# Side-chain replacements in a minibinder against a Providencia HEAT repeat protein

The target was a HEAT repeat domain-containing protein from Providencia.

Target sequence: MDKTIVTLLTNLTFRINDEVKVAAILALGDYKATIEYQEAIFRIINLCEDPNKEIAVSAINTLRKLSVHFIPN

Starting binder sequence: SPEAKARLEKRRDMIVEILLRLENAPPKYDNVIVSLLKNLIIAMRGIEKVEEAMARGEEVDPDYVGGVSIPDLLSSVEETIAQI

Predicted complex (target, then binder):
Amino acid sequence: MDKTIVTLLTNLTFRINDEVKVAAILALGDYKATIEYQEAIFRIINLCEDPNKEIAVSAINTLRKLSVHFIPN
Amino acid sequence: SPEAKARLEKRRDMIVEILLRLENAPPKYDNVIVSLLKNLIIAMRGIEKVEEAMARGEEVDPDYVGGVSIPDLLSSVEETIAQI
């Protein structure tokens, strides 16, 4: 169940509309289960380098938020 | 409680169905997708808070978190989705 939700939110980060990307990134950051799924984490890391500054900043802030729950070894 | 747990699972199933519709929606609905995602995350955080409280053994109302009715919020999202 959690994997399905995280996967679908991650898929929404691939839509061309930048406002959809930002909303999906923020949703992943507010959902604790995201930390457990490497595919989602790697996508957010990639988005930190997005040419759109709003997307990149949202992705960086989301990683900081998720890191409180932690990224284990 | 088994009844509270069953209600939370039903809410999670609703969220999955909504997300499937959003993922498959044509790009002309992107502004609707943004609005619905904001509401969905409120519901998802509410479910997480209820589950955490239940894991601590606390007695909680699975339908209300922070003055927000989770089922009402999801019903509003479903009404919007029905028009996509």

The structures and binding effects described here, however plausible, were computed and not measured.

## 1. K5L

Variant K5L was predicted to be an improved binder over the starting design, and the replacement was carried forward. Neither lysine nor leucine at this helix 1 position made a lasting target contact. Elsewhere, binder L20 gained packing against target T4, binder I33 reached target L12, and binder P26 formed a backbone hydrogen bond with target R15. Binder R12 lost its polar links to target D2 and Y31, and binder I15 left target I5. The benefit was presumably indirect.

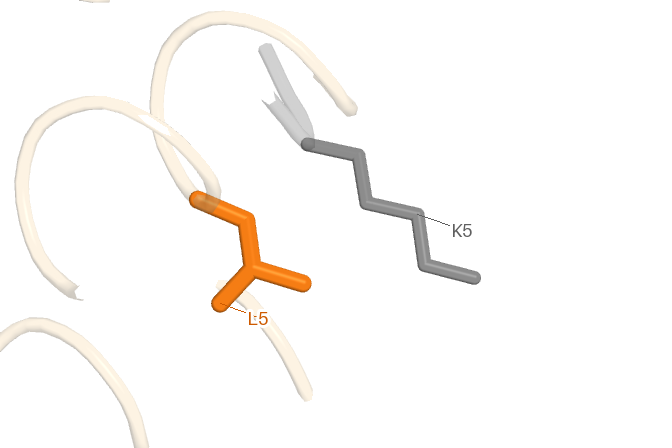
K5L, with the old binder laid onto the new pose, the old side chain gray and the new one orange; target residues, otherwise blue, are too distant to be drawn. The close-ups each come from a single predicted structure, whose polar contacts are dashed; the text counts only contacts that most of the models share.

## 2. E48S

Computationally, the binder carrying E48S bound very unfavorably compared with the best design so far. Binder E48, in helix 2, had rested against target K32, whereas serine only grazed target D30. A long, acidic side chain probably suited the neighboring lysine better. The contacts gained and lost with K5L also reverted.

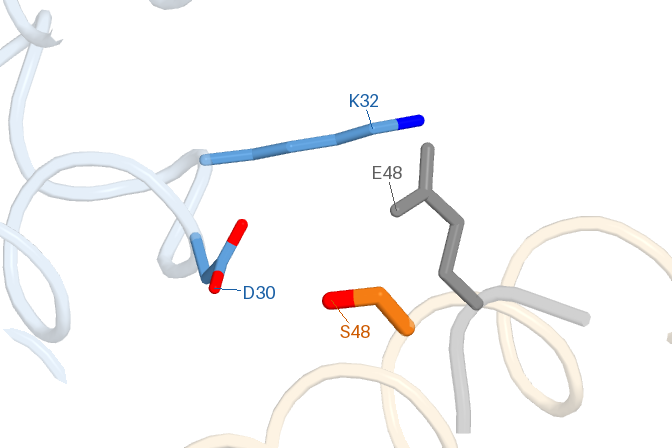
E48S beside target D30 and K32.

## 3. R12F

In predicted binding, the R12F variant fell far short of the best design so far. Binder R12, in helix 1, had only brushed target I5 and Y31. Phenylalanine packed against target I5, as did binder I15 and L19, but the contacts gained with K5L disappeared. More hydrophobic packing at this end of the site apparently did not compensate.

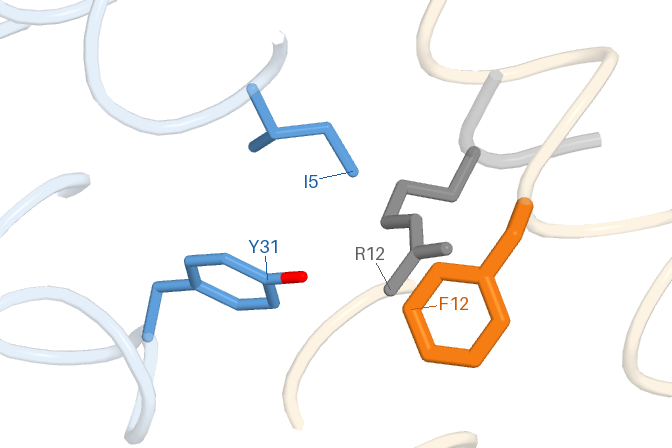
R12F near target I5 and Y31, with the old binder laid onto the new pose.

## 4. A43V

With A43V, the modelled affinity stayed about where it was, and the replacement was not kept. Neither side chain at this helix 2 position engaged the target. Binder R12 gained packing against target I5, and binder D30 a hydrogen bond to target N17, without evident benefit.

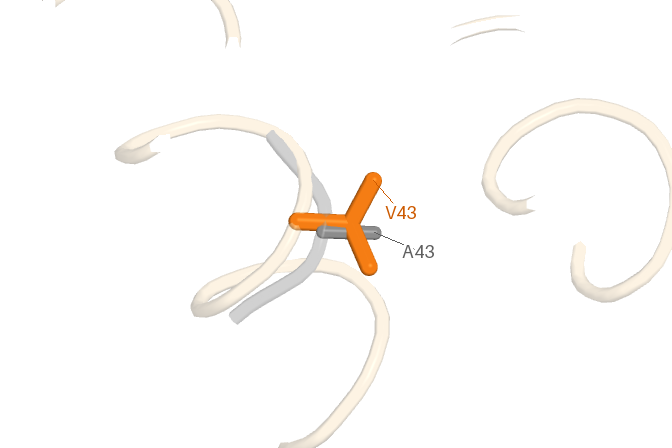
A43V, with no target residue close enough to be drawn.

## 5. E48F

After E48F, the binder was expected to bind much more loosely than the best design so far. Phenylalanine gave up the glutamate's contact with target K32 and found no other partner, and the surrounding contacts shifted as they had with serine. Similar results for a small polar residue and a large aromatic one suggested that the missing glutamate mattered more than the size of its substitute.

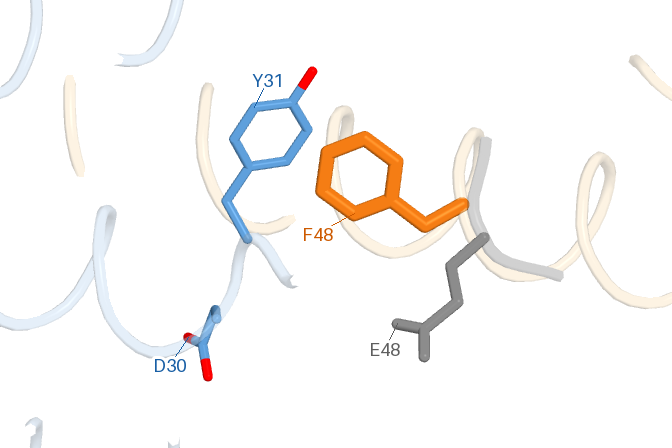
E48F near target D30 and Y31, with the old binder laid onto the new pose.

## 6. A25Q+P27Y+L40I

The A25Q+P27Y+L40I mutant was predicted to bind far less avidly than the best design so far. In the binder's loop, Q25 kept the backbone hydrogen bond to target R15. In helix 2, binder Y27 lay against target R15 and I16, where proline had hardly reached R15, while binder I40 lost the leucine's slight contact with target L9. The contacts gained with K5L were again lost, and the cost could not be assigned to one replacement.

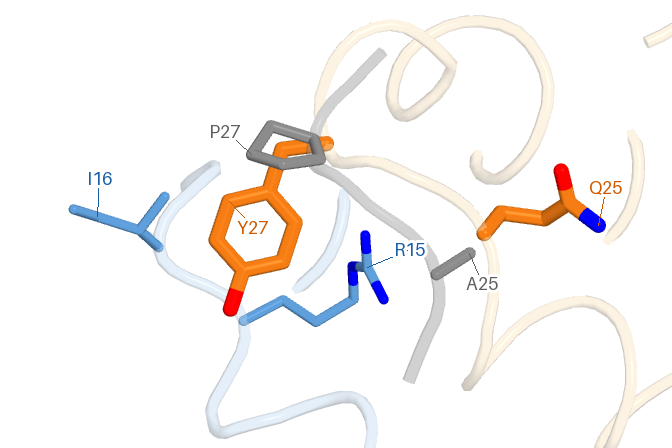
P27Y and A25Q beside target R15 and I16.

## 7. D30F+V34M+R45H

Variant D30F+V34M+R45H behaved in the predictions as a severely compromised binder and could not be placed reliably on the target. All three positions lay in helix 2. Binder D30 had formed a salt bridge with target R15, binder V34 had packed against target E19 and V20, and binder R45 had paired with target D30. Removing both charge pairs was a plausible cause, although neither was tested alone.

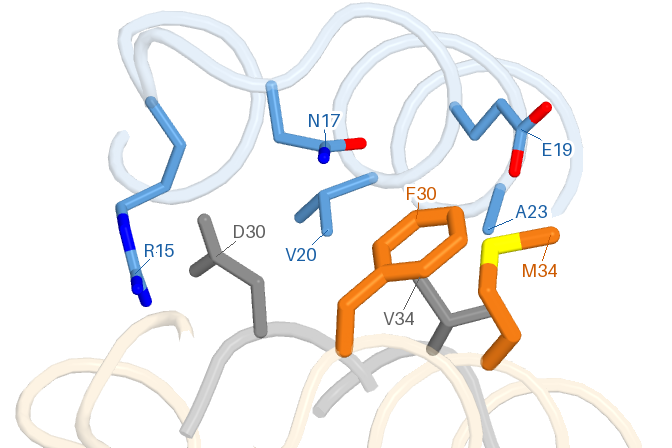
D30F and V34M with target R15, N17, E19, V20 and A23.

## 8. L37Y

The binder carrying L37Y was computed to bind far less favorably than the best design so far. Binder L37, in the middle of helix 2, had sat against target L12, A23 and A24, and with tyrosine no dependable binding arrangement emerged. This nonpolar patch probably could not accommodate a rigid ring tipped with a hydroxyl group.

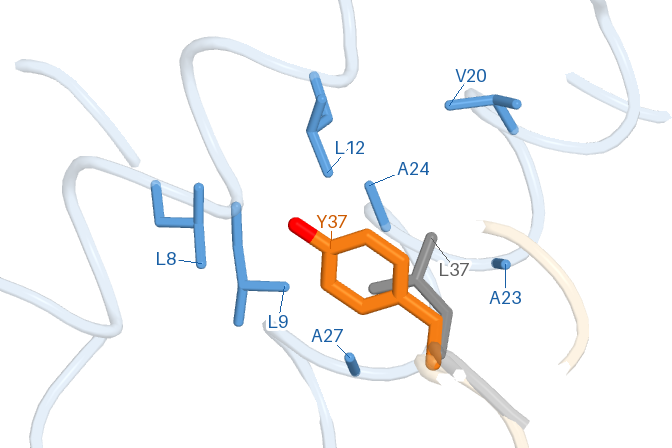
L37Y among target residues including L12, A23 and A24.

## 9. N31R

The N31R variant underperformed the best design so far in predicted binding. Binder N31, in helix 2, had lightly touched target E19. Arginine might in principle have paired with that glutamate, but it made no persistent contact. Binder L20, E23 and I33 lost their packing against target T4, L8 and L12, respectively, for reasons the local contacts did not reveal.

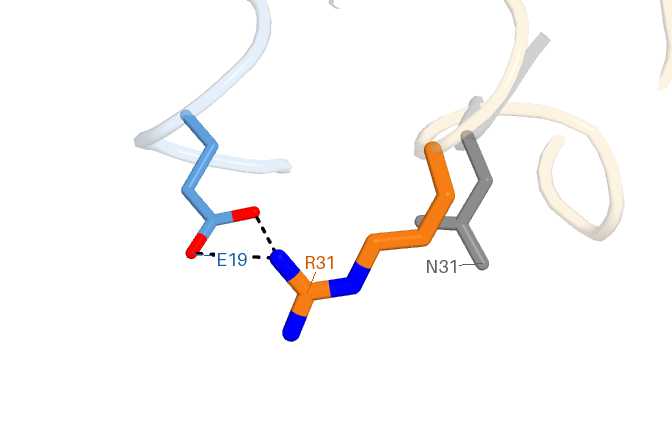
N31R near target E19.

## 10. L22V+N24E+E48F

With L22V+N24E+E48F, the computed affinity fell sharply. Binder V22, in helix 1, met target L12, whereas leucine had skimmed target R15, and binder E24, in the loop, lost the asparagine's marginal contact with R15. This time binder F48 did lie against target K32, though it offered no complementary charge. E48F had been very costly alone, so the effects of the other two replacements remained unclear.

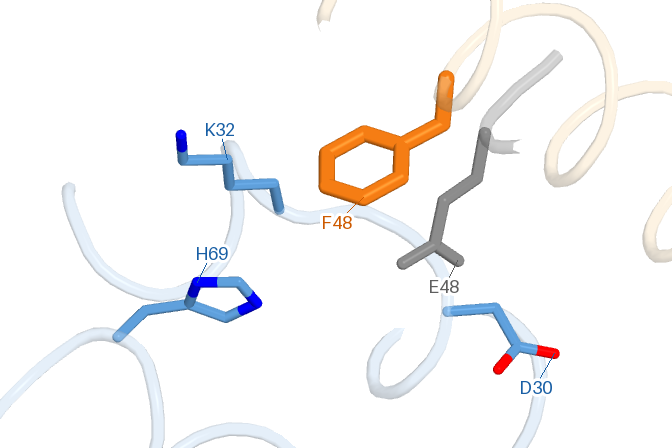
E48F with target D30, K32 and H69.

## 11. L20A+L37R+R45M

After L20A+L37R+R45M, binding was predicted to be much looser, and the binder's placement became uncertain. Alanine shortened a helix 1 side chain that had covered target T4 and L8, and methionine removed the charge that had paired with target D30. Arginine brought a charge to the position facing target L12, A23 and A24, where burying it would probably be expensive. Any of these could have contributed.

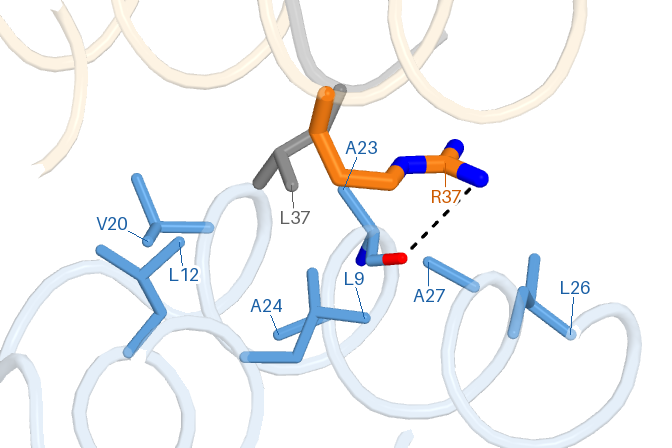
L37R among target residues including L12, A23 and A24.

## 12. M44F+E48K+T80A

The M44F+E48K+T80A mutant was expected to bind less avidly than the best design so far. In helix 2, binder F44 kept the methionine's contacts with target D30 and Y31 and added target L9 and A27. Binder K48, however, left target K32, plausibly through charge repulsion, and only grazed target H69. Binder position 80, in helix 3, had no lasting target contact either way. The combined result left the value of the broader phenylalanine packing open.

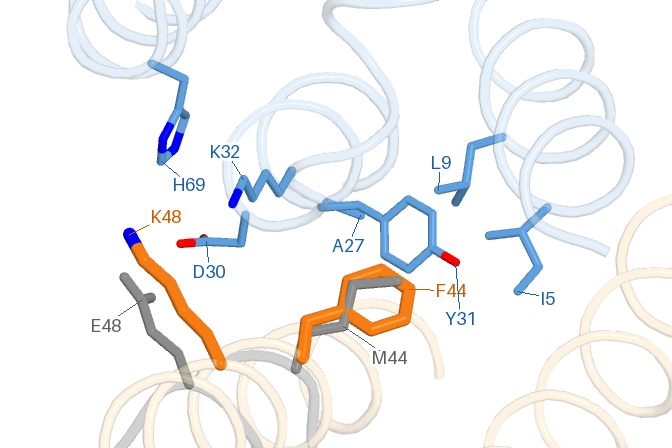
M44F and E48K with target residues including L9, A27, Y31, K32 and H69.

## 13. L37M

Variant L37M was modelled as a weaker binder than the best design so far. Methionine preserved the contacts with target L12, A23 and A24 and added target L9, but binder L20, E23 and I33 lost packing as in design 9. It was tolerated better than tyrosine, yet the compact, branched leucine seemed to fit this patch better than a longer, flexible chain.

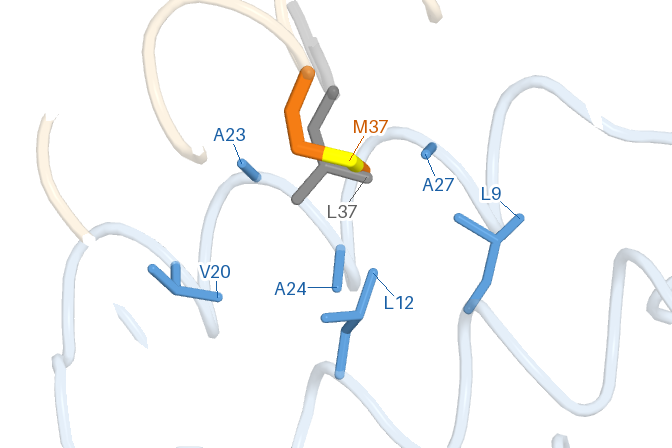
L37M among target L9, L12, V20, A23, A24 and A27.

## 14. R11I

Computationally, the binder carrying R11I bound favorably compared with the best design so far, and the replacement was carried forward alongside K5L. Neither residue at this helix 1 position held a target contact, so the interface did not explain the gain. As with K5L, a hydrophobic residue replaced a positive one, possibly affecting the binder's own fold or overall charge.

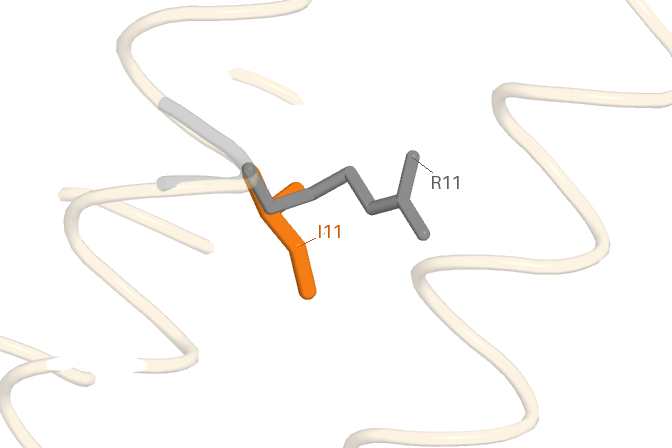
R11I, with no target residue close enough to be drawn.

## 15. I18A+N39L+M44F

In predicted binding, the I18A+N39L+M44F variant outperformed the best design so far, and all three replacements were kept. Binder positions 18, in helix 1, and 39, in helix 2, made no sustained target contact before or after. Binder F44 again reached target L9 and A27 in addition to D30 and Y31. An aromatic ring covering more nonpolar surface was a reasonable explanation, but M44F was never tested alone, and its companions may have acted indirectly.

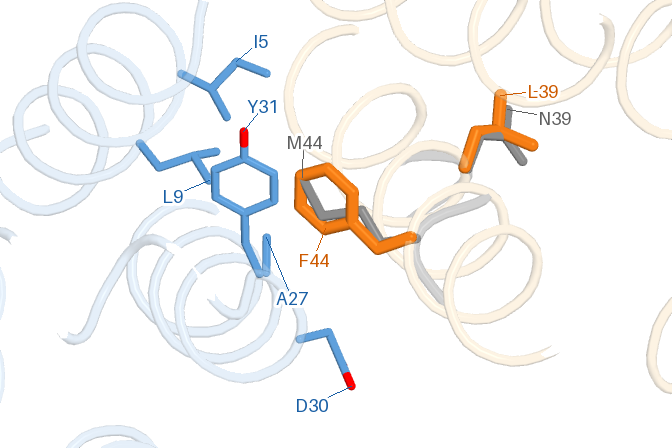
M44F and N39L with target I5, L9, A27, D30 and Y31.

## 16. L40Y

With L40Y, the predicted affinity dropped far below that of the best design so far. Binder L40, in helix 2, had only just reached target L9. Tyrosine packed against target A27, while binder F44 lost target L9 and A27 and binder E48 lost its packing against target K32. The two rings appeared to compete for the same surface.

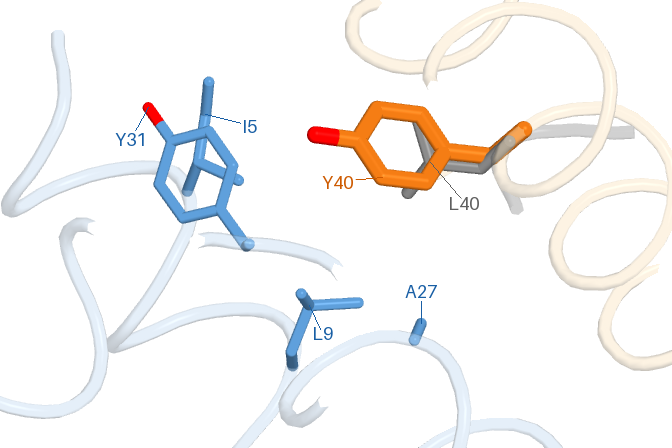
L40Y with target I5, L9, A27 and Y31.

## 17. L20F+D30K+I33N

After L20F+D30K+I33N, the binder was expected to bind far more loosely, and no trustworthy complex was obtained. Lysine put a positive charge where binder D30 had paired with target R15 and hydrogen-bonded to target N17. Asparagine placed a polar group where binder I33, in helix 2, had packed against target L12, R15 and V20. Phenylalanine added bulk opposite target T4 and L8. The individual costs could not be separated.

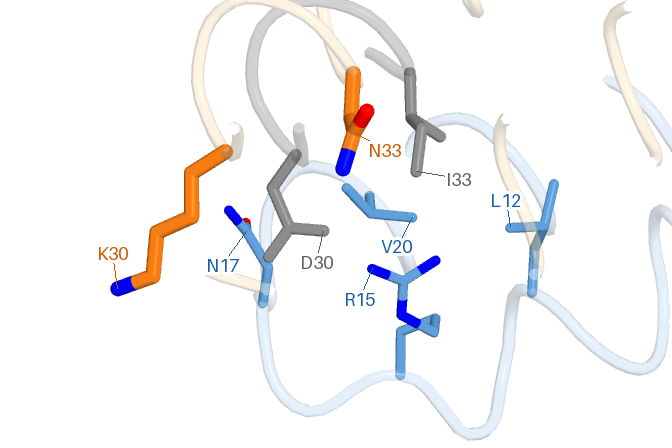
D30K and I33N with target L12, R15, N17 and V20.

## 18. I33P+I41E+F44G

The I33P+I41E+F44G mutant was computed to bind much less avidly than the best design so far. Binder P33 lost the isoleucine's contacts, and binder G44 traded the ring's packing for a backbone hydrogen bond to target Y31. Binder E41 still lay against target L26 and A27 but brought a negative charge close to target D30. Proline and glycine may also have destabilized helix 2, and binder E23 and A25 lost their backbone hydrogen bonds to target R15.

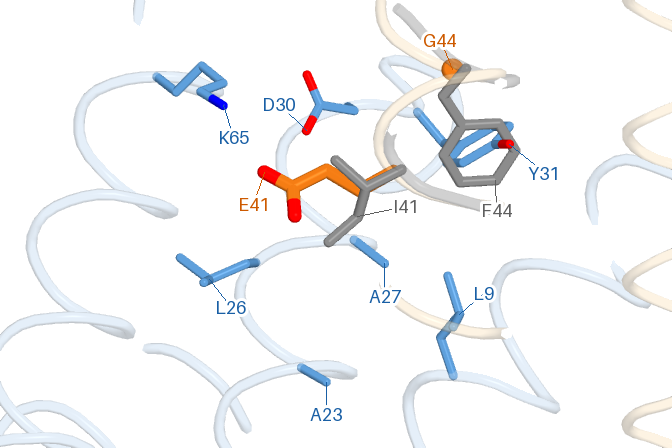
I41E and F44G with target residues including L9, L26, A27, D30 and Y31.

## 19. L20I+L22P+V34N

Variant L20I+L22P+V34N was predicted to be a poorer binder than the best design so far. Binder I20 retained target L8 but lost T4, and binder N34 retained target E19 but lost V20. Binder P22 brushed target R15 as leucine had, although proline may have strained helix 1. Binder D30 also lost its hydrogen bond to target N17. Several small losses may have added up.

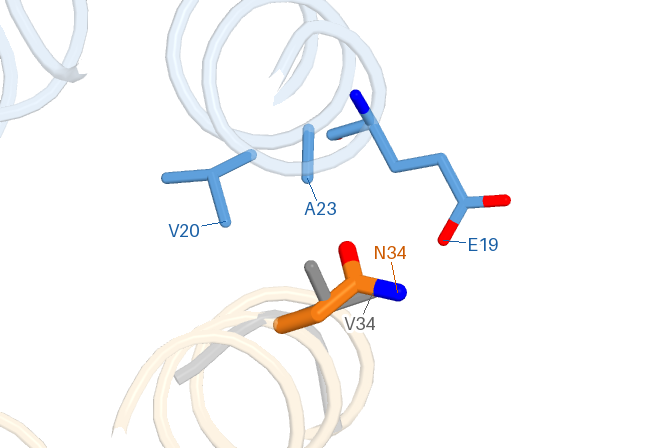
V34N beside target E19, V20 and A23.

## The final design

The best design overall was design 15, which carried K5L+R11I+I18A+N39L+M44F. It was predicted to bind far better than the starting design, with a confidently modelled interface.

Final binder sequence: SPEALARLEKIRDMIVEALLRLENAPPKYDNVIVSLLKLLIIAFRGIEKVEEAMARGEEVDPDYVGGVSIPDLLSSVEETIAQI

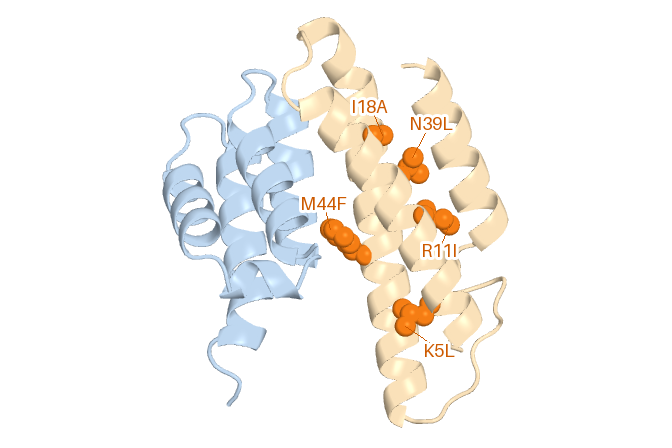
The final complex, with the target pale blue, the binder pale orange and the side chains that differ from the start shown as orange spheres.

## What the target wants from a binder

The predictions favored a hydrophobic face on binder helix 2, with I33, V34, L37, I41 and F44 covering target L9, L12, V20, A23, A24, L26, A27 and Y31. Leucine did better than methionine or tyrosine at position 37, whereas phenylalanine at position 44 was supported only in combination. From helix 1, the aliphatic binder residues V16, L19 and L20 covered target T4, I5 and L8.

The favored designs flanked this core with polar contacts. At one end, target R15 formed a salt bridge with binder D30 and backbone hydrogen bonds with binder E23, A25 and P26. At the other, binder R45 paired with target D30, and binder E48 with target K32. Every design that replaced binder D30, R45 or E48 fared worse, although only E48 was tested alone.

The predictions disfavored tyrosine at binder positions 37 and 40, as well as combinations that put charged or polar residues in the core or proline and glycine in the helices. Extra contacts did not guarantee improvement, and the only single replacements that helped, K5L and R11I, exchanged positive charges for hydrophobic side chains outside the interface.